# Substitutions in a Nanobody Against TsaB

The nanobody covers a surface of TsaB made of a largely hydrophobic helical face, an adjoining loop rich in charged and polar residues, and the edge of a strand. The target, from the Patescibacteria group, is the type 1 dimerization subunit of the tRNA (adenosine(37)-N6)-threonylcarbamoyltransferase complex, or possibly one domain of it.

Target sequence: MNTILFIDTTSNEIIKVGLIINGEEHSVEQNLDKKKAQALLPLIEKILKEKKLKLQDISGIQVNPGPGSFTGIRVGLTIANTLAFLLKVPLNGKPVGEMIDPIY

Starting nanobody: EVQLVESGGGLVQPGGSLTLSCAASGFDIENFVMAWYRQAPGKKRELVAGILDAEVTRFMDSVKGRFTISRDNAKNSVYLQMNSLRAEDTAVYYCATGIFLGDRAKDVWGQGTLVTVSS

Structure prediction before any mutation:
Amino acid sequence: MNTILFIDTTSNEIIKVGLIINGEEHSVEQNLDKKKAQALLPLIEKILKEKKLKLQDISGIQVNPGPGSFTGIRVGLTIANTLAFLLKVPLNGKPVGEMIDPIY
Amino acid sequence: EVQLVESGGGLVQPGGSLTLSCAASGFDIENFVMAWYRQAPGKKRELVAGILDAEVTRFMDSVKGRFTISRDNAKNSVYLQMNSLRAEDTAVYYCATGIFLGDRAKDVWGQGTLVTVSS
Repeated sequence: MNTILFIDTTSNEIIKVGLIINGEEHSVEQNLDKKKAQALLPLIEKILKEKKLKLQDISGIQVNPGPGSFTGIRVGLTIANTLAFLLKVPLNGKPVGEMIDPIY
Repeated sequence: EVQLVESGGGLVQPGGSLTLSCAASGFDIENFVMAWYRQAPGKKRELVAGILDAEVTRFMDSVKGRFTISRDNAKNSVYLQMNSLRAEDTAVYYCATGIFLGDRAKDVWGQGTLVTVSS
């Protein structure tokens, strides 16, 4: 089974996470809340649970490096790099352990 | 105010131990991926360890077996236990995470805590 976690934080209005399961995309979006600090991890865990999957079932991560919101891209890349490290999976097709820089 | 504050660094001899602490305020660390980075003079910042929860942690190869990472949600803190320290572990250590607040995203980094391993 090939399950790719997709992260897109290039927008200044929404955050988007998704799963690509054997080529089929399943995604959720969350509007950015001006009053509350928001995290990607609960959203990622929610979509995995809906598909009866666990974080360990992820075989790779894709993150949108830009262009778009400067600060959103930086944070999305930080989270994606750390998750790829923790889960021992490729990030944007690069060898495990290689980090991705933003495109501004 | 969203903040991370590292503490616990210092001067230690090779083979020694230190415990680094990362205290968070303004958000609950339970919902975030937390990581420790380090940067030695003249070198790129490198990811040392990450933690999702008590069951999901990982370390860079050079520190595996010597370092452990833990999280205390009640104290809103992450800890890095460093044992069998070596000269190459000398660096400023940072804890970090990413948050989204309104239409702004923010990389949250502490100020860093210096670890010096010297004979």

Numbering is sequential along each chain and follows no antibody scheme. Every structure and every shift in binding here is a computed prediction, unconfirmed by measurement. Each candidate is made from the current lead, the best design so far.

## 1. A105→M

Q: How does the starting design respond to A105→M in CDR3?

A: The candidate scores about level with it, so alanine stays. Alanine touches target T71 and V75, while methionine keeps T71 and exchanges V75 for N12, L32 and G72. Binder F100 and L101 also gain contacts, yet the wider reach brings no predicted benefit.

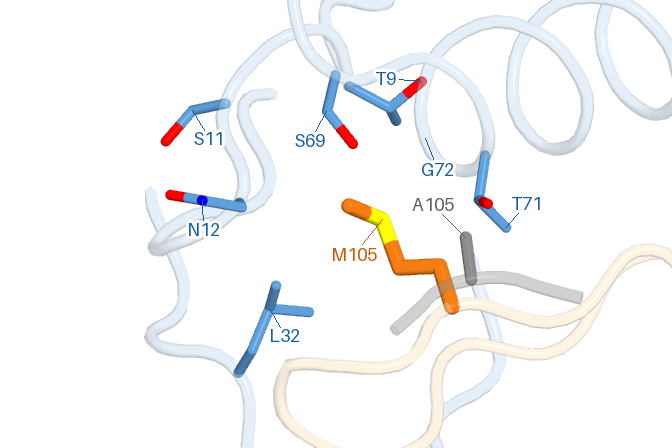
A105→M, with the old side chain gray, the new one orange, and target residues including N12, L32, T71 and G72 blue. The close-ups each come from a single predicted structure, whose polar contacts are dashed; a bond that most other predictions lack is treated as absent in the text.

## 2. G50→R

Q: What follows from G50→R in CDR2?

A: It is computed to be strongly unfavorable and is dropped. Glycine just grazes target F85 and L86, and with arginine the complex cannot be placed reliably. There may be no room for a long, charged side chain beside these hydrophobic residues.

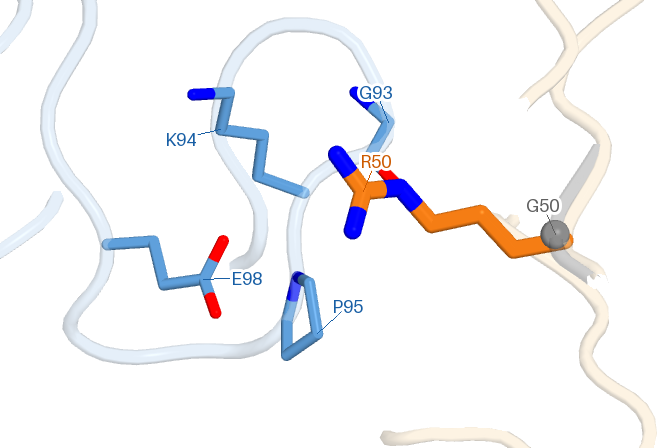
G50→R, with the old binder overlaid on the new pose and target G93, K94, P95 and E98 drawn.

## 3. T57→V

Q: T57→V replaces a CDR2 hydroxyl with a methyl group. How does it compare?

A: It is computed to be neutral, and the current lead stands. Both side chains merely brush target L86, so the added hydrophobic surface probably has little to cover.

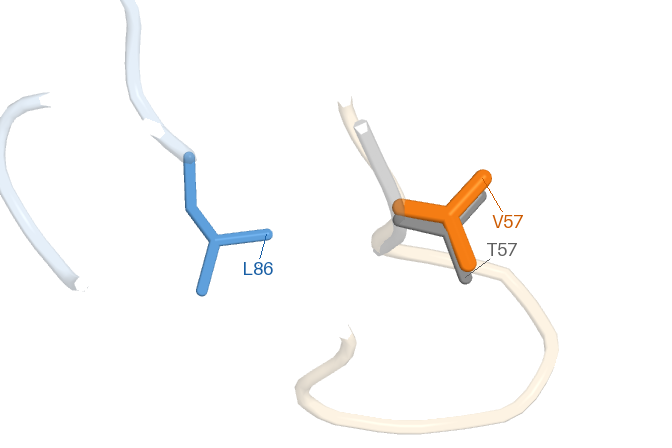
T57→V beside target L86.

## 4. D107→N

Q: What happens when D107→N removes a negative charge from CDR3?

A: The candidate scores about the same, and aspartate remains. Asparagine loses the salt bridge to target R74, but keeps the hydrogen bond to T78 and rests against V75 and T78. Those contacts may compensate, or the salt bridge may be worth little.

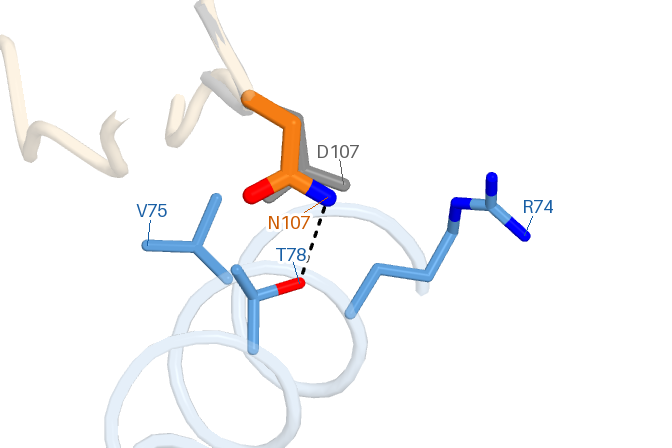
D107→N with target R74, V75 and T78.

## 5. R58→N

Q: How does R58→N in CDR2 fare?

A: It scores above the current lead and replaces it. Both residues hydrogen-bond to the backbone of target F85 and lie against F85, L86 and K88. Arginine, however, puts a positive charge near that lysine, so asparagine plausibly relieves repulsion while preserving the contacts. Binder L52 also picks up target L55.

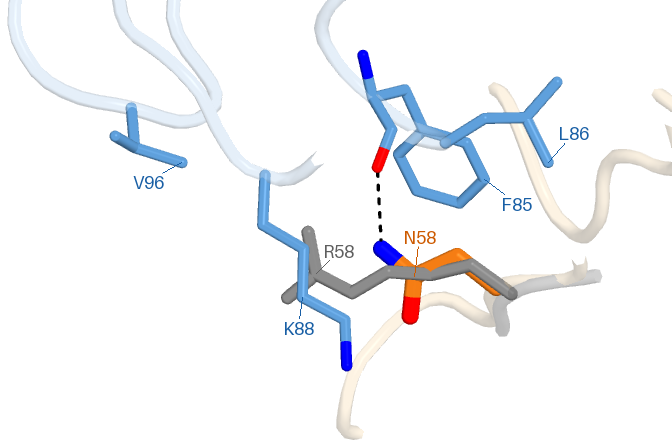
R58→N with target F85, L86 and K88.

## 6. I99→R/F100→H

Q: What is the effect of I99→R/F100→H, neighboring substitutions in CDR3?

A: The pair is computed to be unfavorable and is set aside. Phenylalanine nestles among target T9, I15, L32, Q38, L40 and V75, with a backbone hydrogen bond to Q38. Histidine gives all this up and touches only target A37. Arginine loses isoleucine's contact with A37 and hardly reaches Q38 and V75. Lost hydrophobic packing is a likely cause, though the blame cannot be divided between the substitutions.

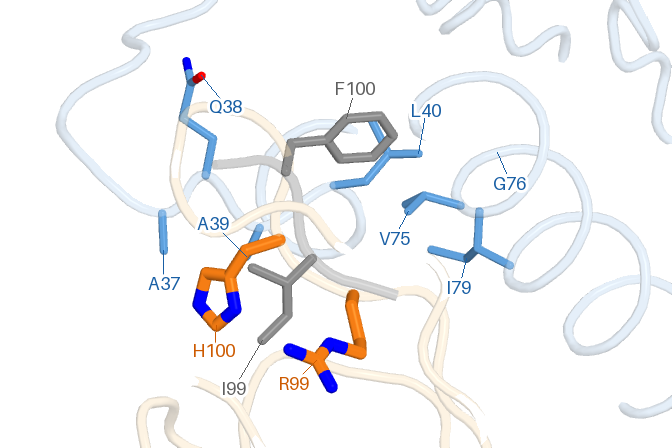
I99→R/F100→H with target A37, Q38, L40 and V75.

## 7. L52→I/D103→G

Q: Where does L52→I/D103→G, spanning CDR2 and CDR3, rank?

A: It scores far above the current lead, and both substitutions carry forward. Isoleucine retains target L41, L55 and L86 but loses L83. Glycine gives up aspartate's packing against target N12 and a backbone hydrogen bond to T71, and binder G102 and D107 lose hydrogen bonds too. These losses do not explain the gain. Glycine might relax the loop, or isoleucine might fit better, but neither is tested alone.

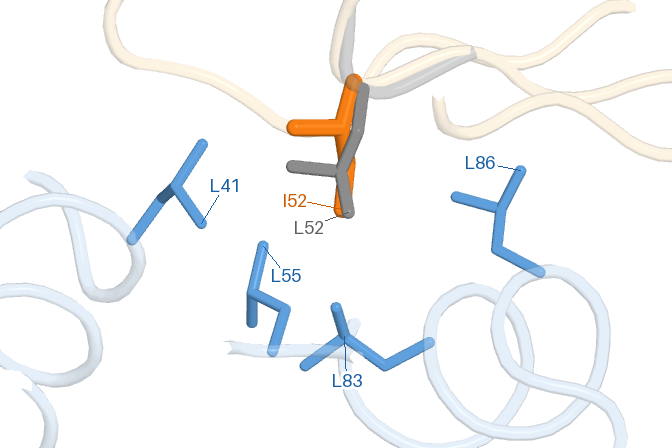
L52→I among target L41, L55, L83 and L86.

## 8. I99→K

Q: What does I99→K do on its own in CDR3?

A: The candidate scores far below the current lead, so isoleucine stays. Isoleucine contacts target A37, whereas lysine lies against V75 and T78, close to positively charged R74. Binder I52 also loses target L41. Charge repulsion and the replacement of a hydrophobic side chain may both contribute.

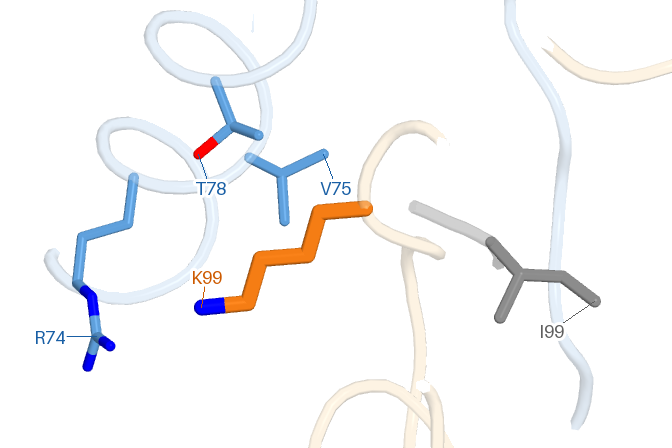
I99→K, with the old binder overlaid on the new pose and target R74, V75 and T78 drawn.

## 9. A105→L

Q: How does CDR3 respond to A105→L?

A: Leucine is computed to be strongly unfavorable and is not kept. It retains target V75 and trades T71 for T9 and G72, while binder F100 loses both T9 and V75. Size alone seems an insufficient explanation, since methionine is neutral in the starting design. Branched leucine may crowd F100 where flexible methionine can bend away.

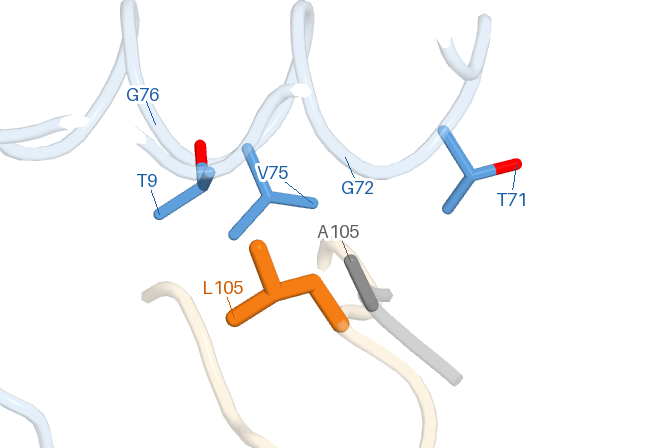
A105→L with target T9, T71, G72 and V75.

## 10. F100→V/K106→Y

Q: What comes of F100→V/K106→Y in CDR3?

A: This pair scores far below the current lead and is discarded. Valine preserves the backbone hydrogen bond to target Q38 but no longer reaches T9, L40 or V75. Tyrosine, like lysine, stays at the margin near target V75. The smaller residue at 100 is the likelier cause, although this candidate does not isolate it.

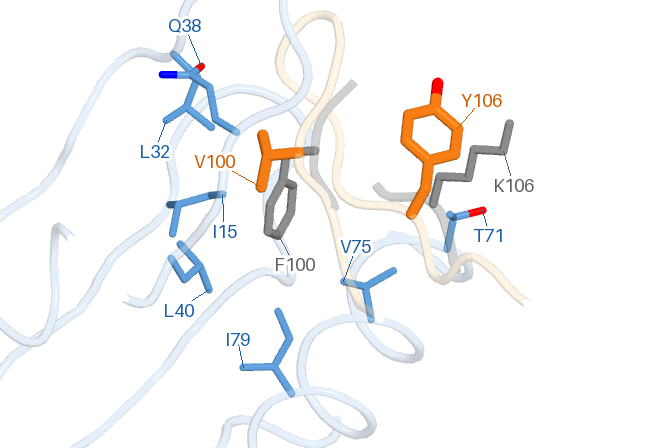
F100→V/K106→Y with target I15, L32, Q38, L40, T71 and V75.

## 11. N31→K/G102→I

Q: How does N31→K/G102→I, in CDR1 and CDR3, compare?

A: It is computed to be unfavorable, and neither substitution is kept. Asparagine rests against target P42, which lysine only skims. Isoleucine packs against target K34, where glycine makes only glancing contact. The lost proline contact or a stiffer CDR3 could be responsible.

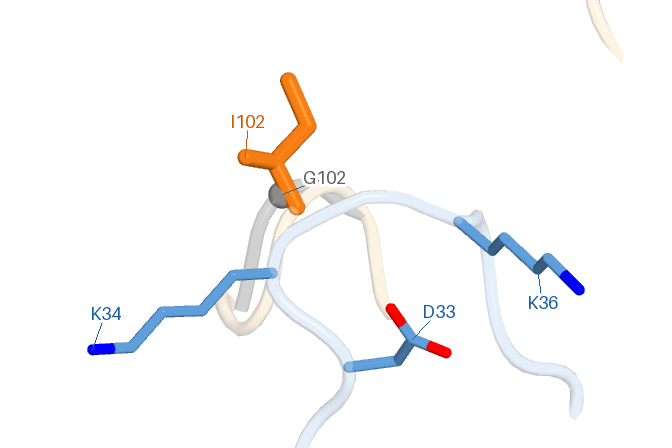
G102→I beside target D33, K34 and K36.

## 12. K106→M

Q: What results from K106→M in CDR3?

A: The candidate roughly ties with the current lead, which stays in place. Neither side chain does more than graze target V75, suggesting that the charge here matters little to the interface.

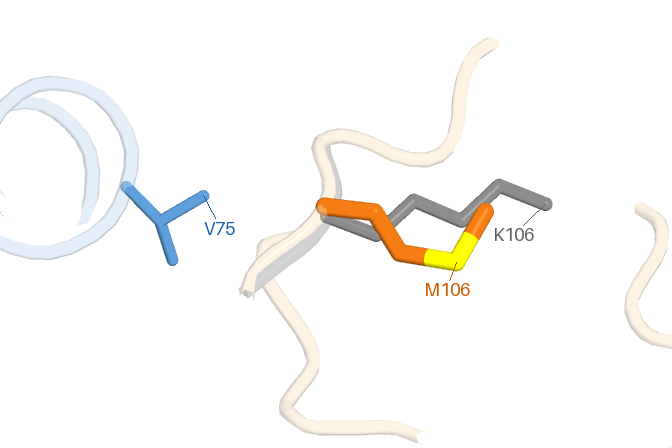
K106→M near target V75.

## 13. G50→S/I52→V

Q: How does CDR2 respond to G50→S/I52→V?

A: The combination is computed to be strongly unfavorable and is dropped. In the current lead, glycine lies near target F85 and L86, and isoleucine contacts L41, L55 and L86. The candidate has no dependable modelled arrangement, so its contacts cannot be read. Both replacements of binder G50 end this way, hinting at tight space, though valine may also contribute here.

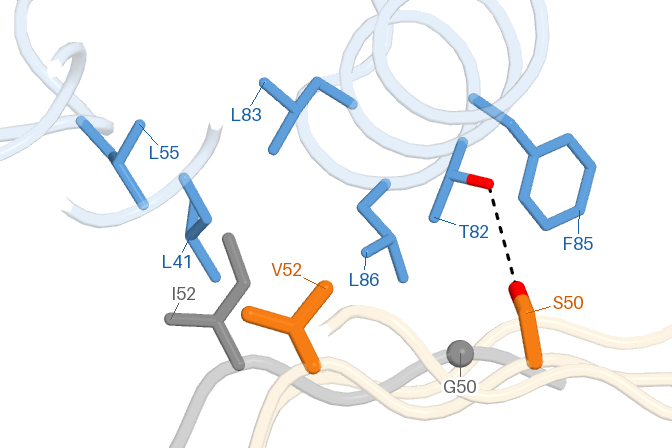
G50→S/I52→V with target L41, L55, F85 and L86.

## 14. F100→Q

Q: Where does the single CDR3 substitution F100→Q rank?

A: It scores far below the current lead, and phenylalanine stays. Glutamine keeps target T9, I15, L32 and Q38, along with the backbone hydrogen bond, but loses L40 and V75. A polar amide appears to be a poor substitute for an aromatic ring in this mostly hydrophobic pocket.

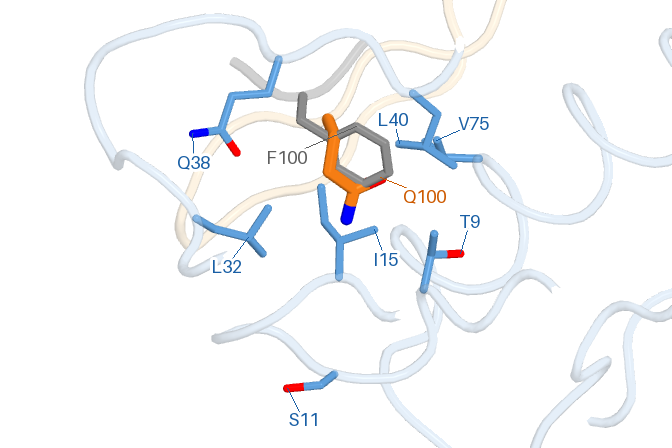
F100→Q among target T9, I15, L32, Q38, L40 and V75.

## 15. F100→N

Q: What about the shorter amide, F100→N?

A: It too is computed to be strongly unfavorable and is set aside. Of phenylalanine's target partners, asparagine retains only I15 and Q38. The backbone hydrogen bond again survives, which suggests that this position's value depends on the side chain filling the pocket.

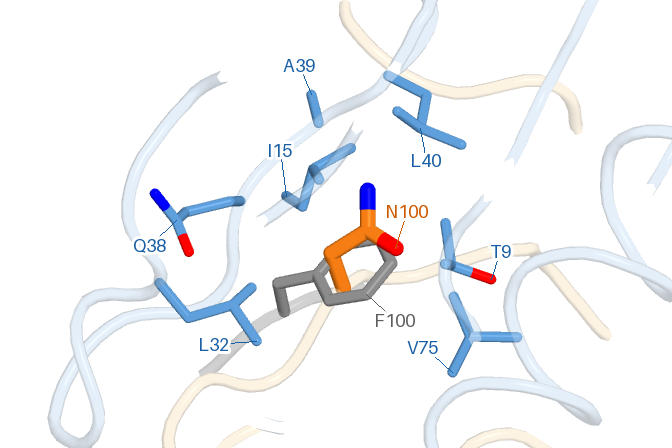
F100→N among target T9, I15, L32, Q38, L40 and V75.

## 16. V56→M

Q: What does V56→M in CDR2 do?

A: It is computed to be about neutral, so valine remains. Methionine settles against target Q56, L86 and L87, which valine scarcely reaches. The cost of ordering a flexible side chain may cancel the extra packing.

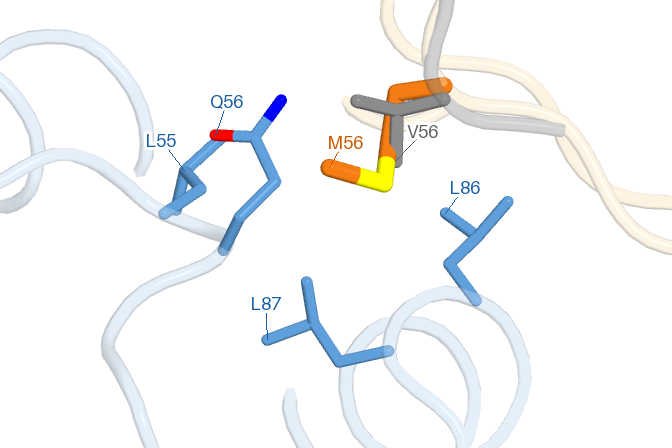
V56→M with target Q56, L86 and L87.

## 17. F32→L

Q: How does F32→L in CDR1 fare?

A: It is computed to be favorable, and the candidate becomes the current lead. Phenylalanine packs against target A39, while leucine only brushes it. Elsewhere, binder V33, A35 and Y37 gain target I79, T82 and M99, respectively, while binder I52 loses target L55 and binder A105 loses target V75. The benefit may be indirect, with the smaller residue letting the nanobody settle differently on the helical face.

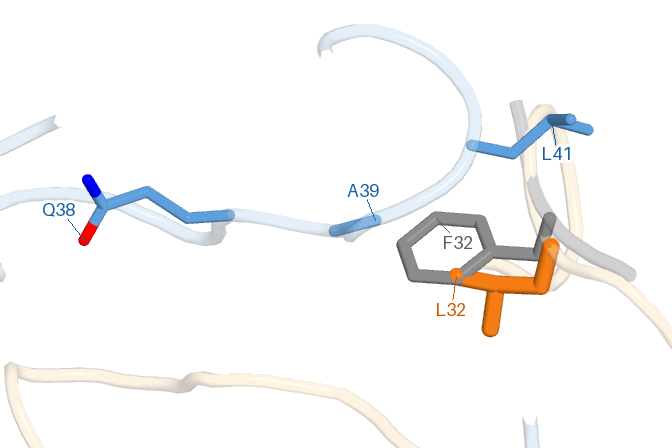
F32→L with target Q38, A39 and L41.

## 18. I52→L/T97→V

Q: What is the effect of I52→L/T97→V, in CDR2 and CDR3?

A: The pair scores below the current lead and is not adopted. Leucine keeps target L41 but loses L86, while binder V33 shifts from target L41 to L86. Both residues at binder position 97 make only faint contact around target T78. Together with candidate 7, this suggests a preference for isoleucine at 52, but each comparison includes a second substitution.

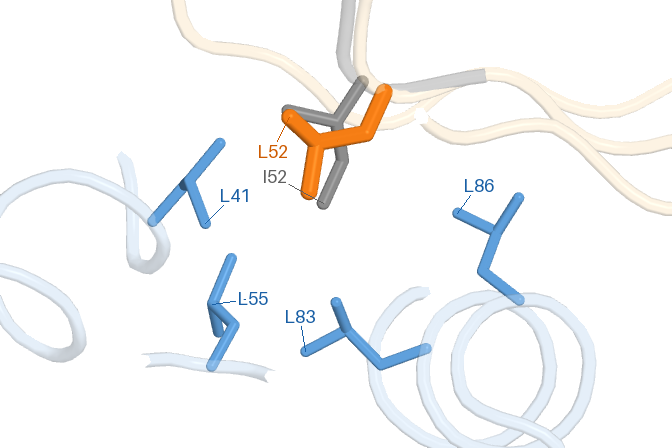
I52→L among target L41, L55, L83 and L86.

## What the target wants

The best design carries F32→L/L52→I/R58→N/D103→G. It scores far above the start, and its interface is predicted with confidence.

Final nanobody: EVQLVESGGGLVQPGGSLTLSCAASGFDIENLVMAWYRQAPGKKRELVAGIIDAEVTNFMDSVKGRFTISRDNAKNSVYLQMNSLRAEDTAVYYCATGIFLGGRAKDVWGQGTLVTVSS

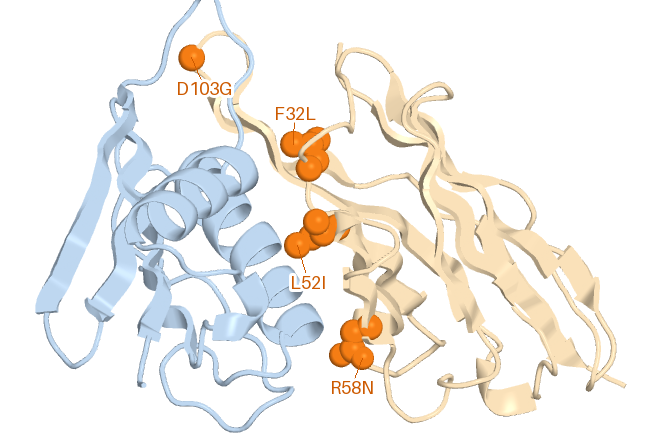
The final complex, with the target pale blue, the binder pale orange and the side chains that differ from the start as orange spheres.

The predictions favor a large hydrophobic side chain at binder position 100, where phenylalanine fills the pocket formed by target T9, I15, L32, Q38, L40 and V75. On the helical face, nonpolar binder V33, L47 and I52 together cover target L41, I79, L83, F85 and L86. Beside target K88, the preference is for a neutral hydrogen-bonding residue such as binder N58. Leucine is favored over phenylalanine at binder position 32, and I52 and G103 are favored as a pair. Binder position 107 hydrogen-bonds to target T78 and accepts either aspartate or asparagine.

The predictions disfavor small or polar replacements for binder F100, positive charge at 58 or 99, leucine at 105 and probably any enlargement of G50. Added hydrophobicity at the binder's peripheral positions 56, 57 and 106 brings no computed gain.